# Minibinder designs against a CARD domain-containing protein from Aquarana catesbeiana

Target, the CARD domain-containing protein: MKRHQKRDVHHGDIKRLCQQMHAYSDSSVRMIYEYYKDDLMNILGNIDTHALLSQLSEKNVLNAENYLSFANKCESDDLPAKLYQDILKLGREAVIGFWEFLCALQKVHPNPNLLAVLDEINHTGNTILY

Starting binder: SAFQEYLLIALHLLLSRLRRRQAAAGGPSDESREIEREIQEAIAAAERGEDLDGVERRLERLQERV

Every structure and binding outcome described here was predicted by computation, not measured.

## I9T

The starting binder served as the first working design. Its I9, on helix 1, packed against target Y24, M31, I32 and I128. Summary for I9T: a large predicted setback. No reliable binding pose emerged. Threonine is smaller and put a hydroxyl among mostly nonpolar neighbours, probably at a cost in both packing and desolvation.

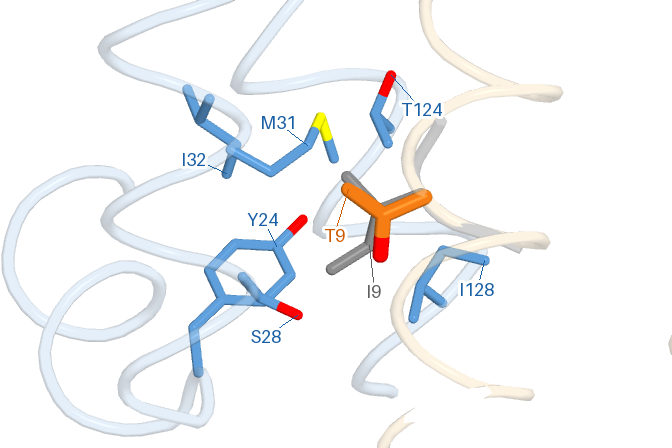
I9T beside target Y24, M31, I32 and I128, with the old side chain gray, the new one orange and target residues blue. Here and below, any dashes link polar atoms that lie close in one sampled model; the description keeps to bonds found in a majority of the models.

## R20Y

Binder R20, further along helix 1, formed a salt bridge with target E120. Once R20Y was made, the binder was predicted to grip far more loosely than the working design. The model could not place it with confidence, plausibly because a rigid, uncharged ring could not replace arginine's pairing with the carboxylate.

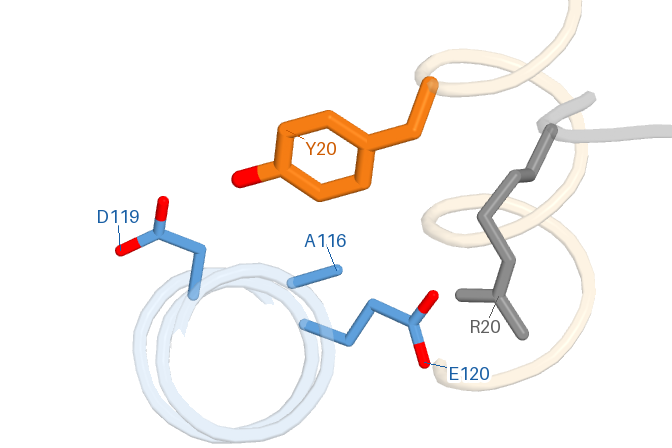
R20Y with target A116, D119 and E120.

## I9A

This design replaced binder I9, which lay against target Y24, M31, I32 and I128, with alanine. From what the model said, I9A likely diminished binding greatly. The complex had no dependable pose. A lone methyl group presumably left the hydrophobic patch unfilled, suggesting that being nonpolar was not enough here.

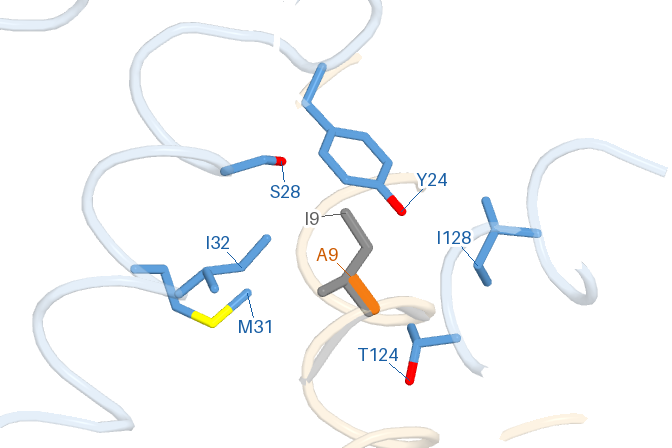
I9A laid onto the earlier design's pose, near target Y24, M31, I32 and I128.

## L8F

Binder L8, on helix 1, only grazed target I128. Summary for L8F: a large setback in predicted binding. Yet F8 packed against I128, and binder R20 gained contact with target A116. These contacts did not explain the loss, and the working design kept L8.

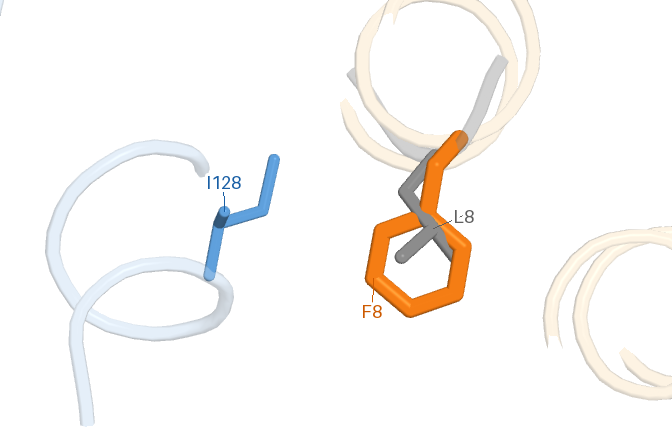
L8F next to target I128.

## A10L

Binder A10, on helix 1, rested against target M31. With A10L in place, the binder was expected to grip more tightly than the working design. L10 kept M31 and also reached target Y35, while binder R20 picked up target A116. The longer hydrophobic side chain probably covered surface that alanine had left open. A10L was carried forward.

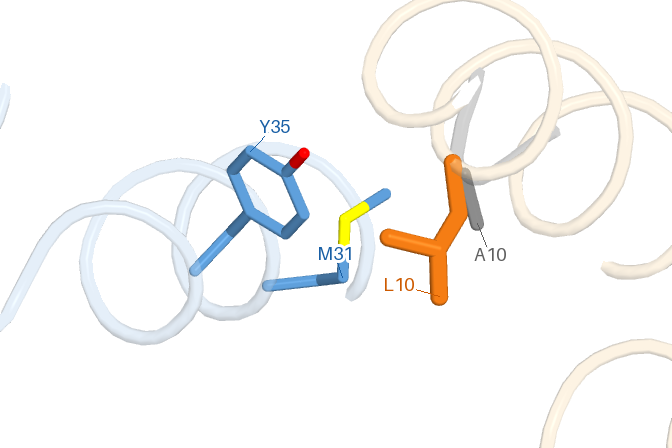
A10L with target M31 and Y35.

## E5D + I9L + L13W + Q63F

On helix 1, binder E5 packed against target Y24 and hydrogen-bonded to S25 and S28, and binder I9 filled its hydrophobic patch. Binder L13 touched target Y35, Y36, E120 and T124, with a backbone hydrogen bond to Y35. Binder Q63, on helix 3, just brushed Y35.

According to the model, this combination likely weakened binding severely. No convincing pose was found. Tryptophan may have crowded the site at 13, or aspartate fallen short of the serines, but the design could not separate these effects.

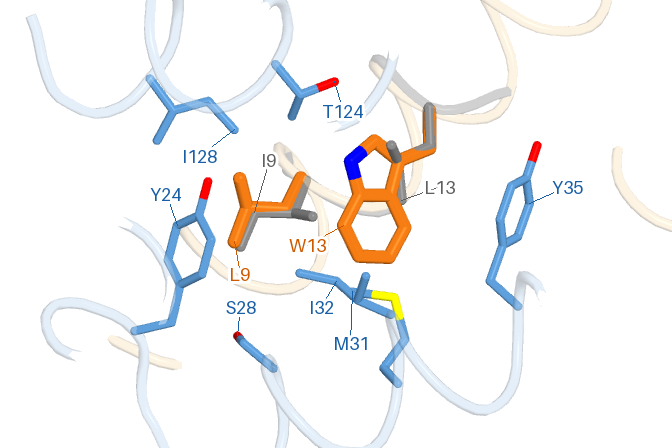
L13W and I9L laid onto the earlier design's pose, among target Y24, M31, I32, Y35, T124 and I128.

## H12N

Binder H12, on helix 1, packed against target T124 and I128. Summary for H12N: a predicted setback. N12 held on to T124 but lost I128, and a new salt bridge from binder R17 to target E120 did not make up the difference. The small amide probably offered less packing surface than the histidine ring.

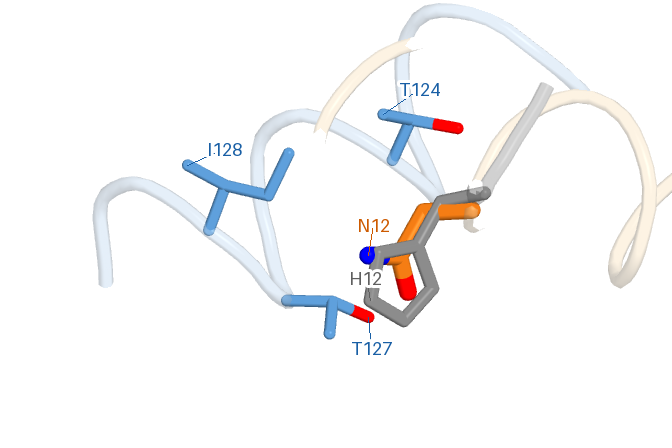
H12N with target T124, T127 and I128.

## L13R

Binder L13 sat among target Y35, Y36, E120 and T124. After L13R, the modelled grip was far looser than that of the working design. The binder no longer docked reliably. Although acidic E120 was close, burying a long, charged side chain beside the tyrosines probably cost more than any charge pairing could return.

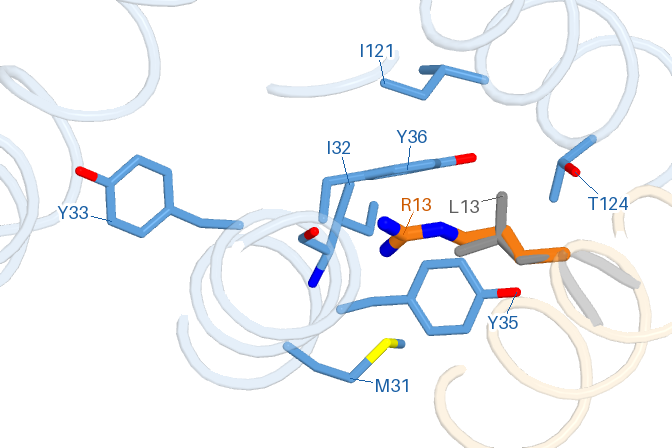
L13R laid onto the earlier design's pose, near target I32, Y35, Y36, I121 and T124.

## R17Q

In the working design, R17 on helix 1 lay against target Y35 and made a salt bridge with target D39. The model indicated that R17Q likely reduced binding sharply. It gave no trustworthy pose. Glutamine is shorter and neutral, so the lost pairing with D39 was a reasonable explanation.

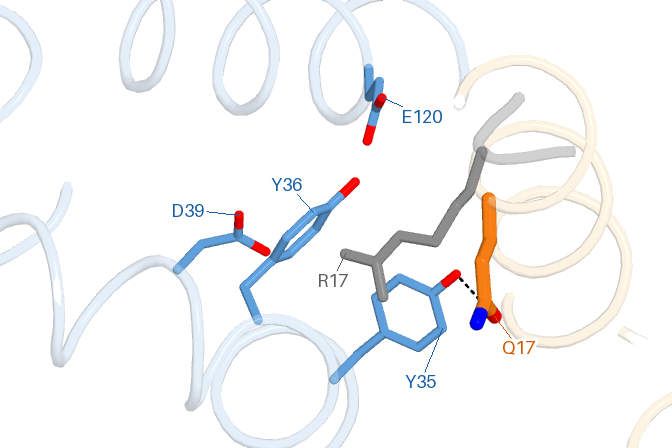
R17Q with target Y35, Y36, D39 and E120.

## E5N + I9L + L13I + R20L

Binder E5 hydrogen-bonded to target S25 and S28, while binder I9 and L13 packed around target I32 and Y35, respectively. Binder R20 touched target A116 and paired with E120. Summary for these changes together: a setback in computed binding.

N5 made no lasting contact. L9 touched target S28, M31 and I32 but lost Y24 and I128, and I13 retained only Y35 and T124. L20 lay against target D119, E120 and H123 without a salt bridge.

Elsewhere, binder S16 traded its packing on E120 for hydrogen bonding to T124, and binder R17 gained packing on E120. Binder L10 lost M31, and binder H12 lost T124. The helix seemed to have settled differently, though no single change could be blamed.

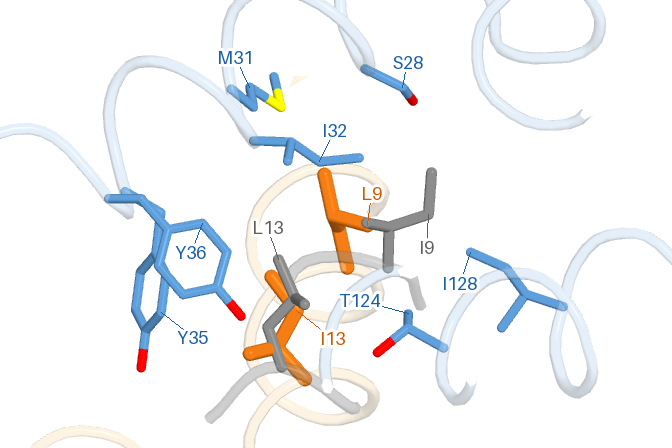
I9L and L13I with target S28, M31, I32, Y35, T124 and I128.

## E5Q + Y6F + I9F + R20F

Binder E5 bonded to target S25 and S28, and its neighbour Y6 packed against target S27 and M31. Binder I9 occupied the patch beside Y24, and binder R20 paired with target E120. Once these changes were made, the predicted grip was much weaker than the working design's. The pose became uncertain. Crowding at 9 and the loss of charge at 5 and 20 were all possible causes, none isolated here.

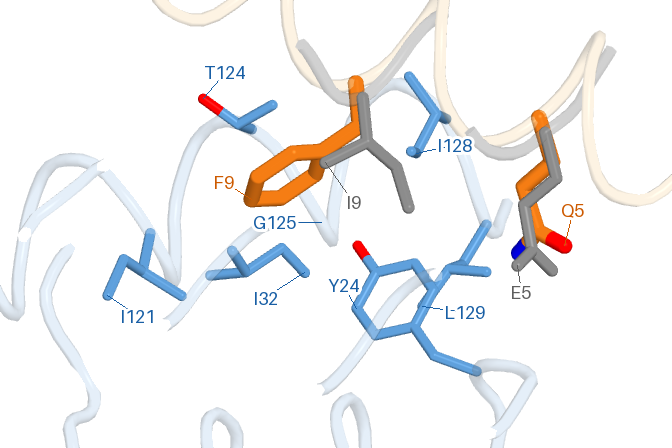
I9F and E5Q near target Y24, I32, I121, T124 and I128.

## R20E

Binder R20 packed against target A116 and formed a salt bridge with E120. From what the model said, R20E likely diminished binding by a wide margin. No credible pose remained. Reversing the charge presumably turned attraction to E120 into repulsion, consistent with the preference for arginine seen with R20Y.

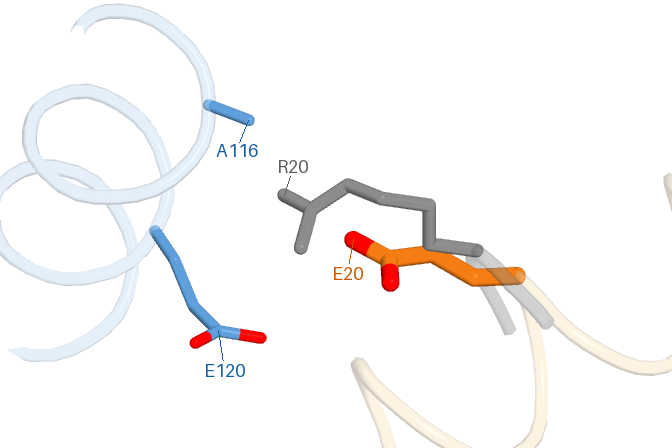
R20E with target A116 and E120.

## L10M

Binder L10 packed against target M31 and Y35. Summary for L10M: a major predicted setback. M10 touched the same residues, so the contacts gave no explanation. Branched leucine may have fitted more snugly than flexible methionine, and evidently length alone did not account for its advantage over alanine.

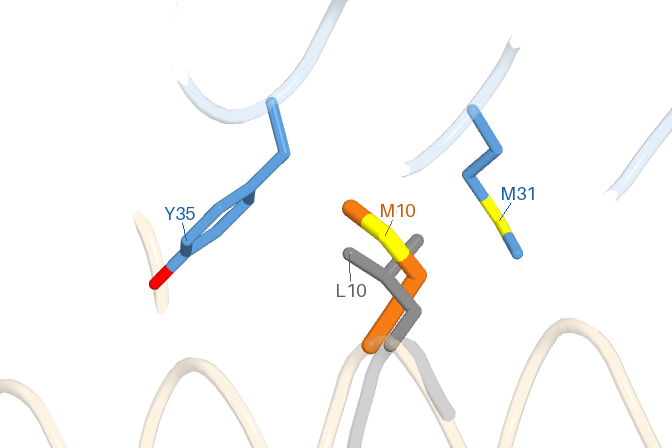
L10M with target M31 and Y35.

## I9V

Binder I9 was in contact with target Y24, M31, I32 and I128. With I9V, the binder was expected to hold the target more loosely than the working design. V9 kept all these partners, but with one carbon fewer it probably filled the space less fully. Unlike threonine and alanine earlier, valine preserved a pose, suggesting that both nonpolar character and bulk mattered.

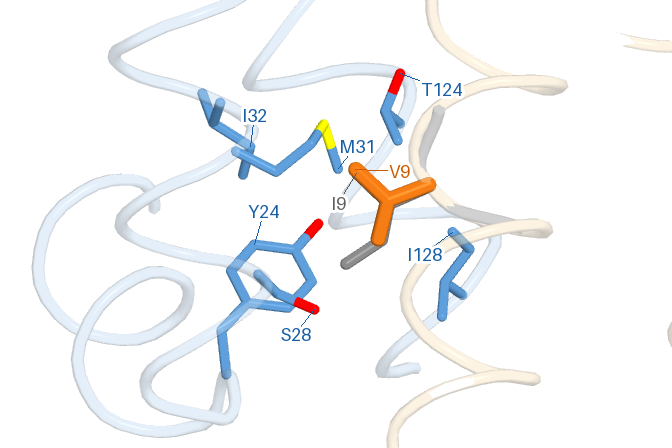
I9V with target Y24, M31, I32 and I128.

## E5D

Binder E5 packed against target Y24 and hydrogen-bonded to the S25 backbone and to S25 and S28. By the model's account, E5D likely impaired binding heavily. D5 had no persistent target contact, although binder R17 gained a salt bridge with target E120. Aspartate kept the charge but was apparently too short to reach the serines, as the similarly sized asparagine seemed to be earlier.

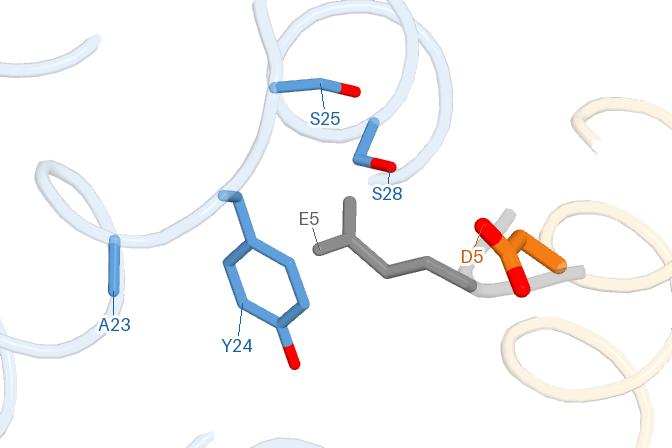
E5D with target A23, Y24, S25 and S28.

## L8M + L13A + S16D + R17L

Binder L8 skimmed target I128, and binder L13 packed among target Y35, Y36, E120 and T124. Binder S16 touched E120, and binder R17 lay on Y35 and paired with target D39. Summary for this set: a large predicted setback. The model did not settle on a pose. Lost packing at 13 and the lost salt bridge at 17 were plausible causes, but their shares were unknown.

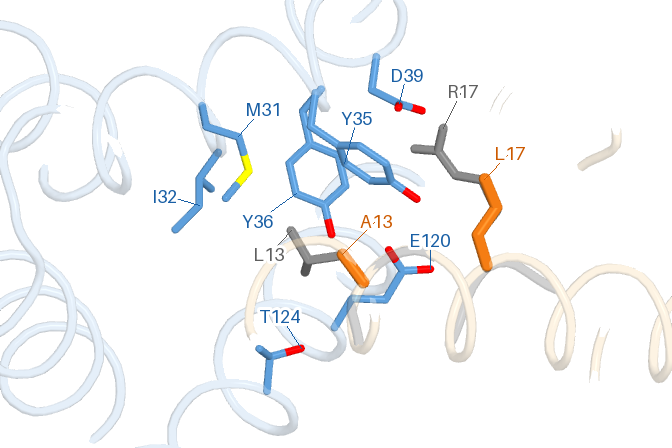
L13A and R17L laid onto the earlier design's pose, near target Y35, Y36, D39, E120 and T124.

## L14M

Binder L14, on helix 1, made only glancing contact with target Y35. Once L14M was made, the binder was predicted to grip more tightly than the working design. M14 also scarcely touched Y35, leaving the gain unexplained by the contacts. L14M joined A10L in the working design.

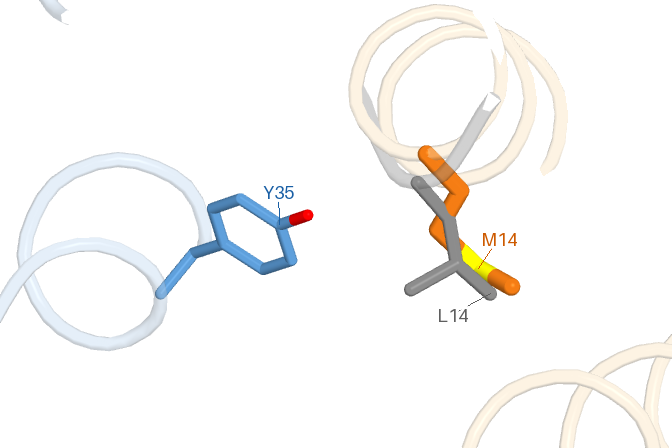
L14M beside target Y35.

## I9V + L11G + S16E + Q63A

Binder I9 now touched target T124 as well as Y24, M31, I32 and I128, and binder S16 packed against target E120. Binder L11 and Q63 had no stable contact with the target. From what the model said, these changes together likely enhanced binding.

V9 lost T124 but kept the other partners, while G11 and A63 stayed out of the interface. E16 retained E120 and reached target H123, packing against it and forming a hydrogen bond. That link may have helped, but S16E was never tested alone. Since I9V by itself had lowered predicted binding, the other changes or the new M14 background may have offset it. The whole set was carried forward.

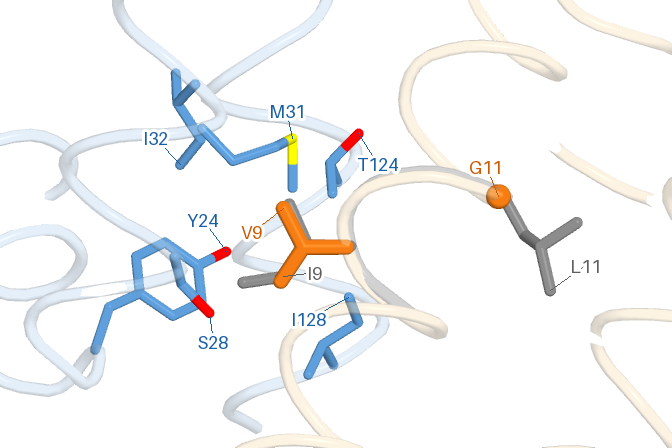
I9V and L11G, with target Y24, M31, I32, T124 and I128.

## The final design and what the predictions favor

The best design carried I9V + A10L + L11G + L14M + S16E + Q63A. It had a confidently modelled interface and was predicted to bind far better than the start.

Final binder: SAFQEYLLVLGHLMLERLRRRQAAAGGPSDESREIEREIQEAIAAAERGEDLDGVERRLERLAERV

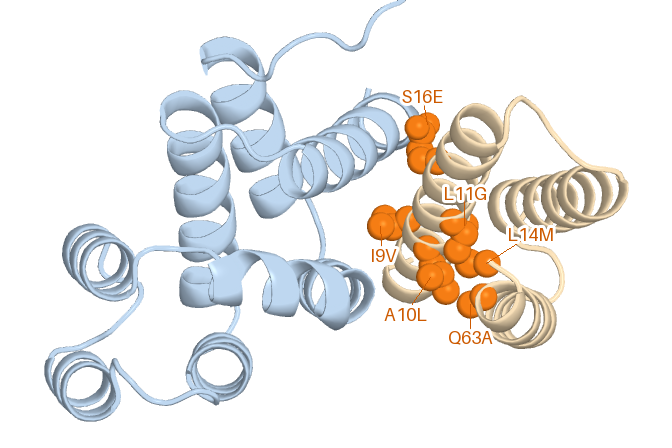
The whole final complex, with the target pale blue, the binder pale orange and side chains that differ from the start as orange spheres.

The predictions favored a single binding helix with well-fitted hydrophobic side chains at its centre. Binder position 9 suited isoleucine against target Y24, M31, I32 and I128, with valine succeeding only alongside other changes. Position 10 preferred leucine against M31 and Y35, and every design replacing L13, beside Y35 and Y36, fared worse. Histidine at 12 covered target T124 and I128. Methionine at 14 was favored and packed against Y35 in the final complex, where binder Y6 and L8 lay against M31 and I128, respectively.

Around this centre, the predictions favored long polar side chains: binder E5 reaching target S25 and S28, R17 pairing with D39, R20 pairing with E120 and, more tentatively, E16 bonding to H123.

They argued against shortening E5 or H12, removing the positive charge at 17 or 20, placing alanine or threonine at 9, and burying arginine at 13. Phenylalanine at 8 and methionine at 10 were also disfavored, even though both packed against the target.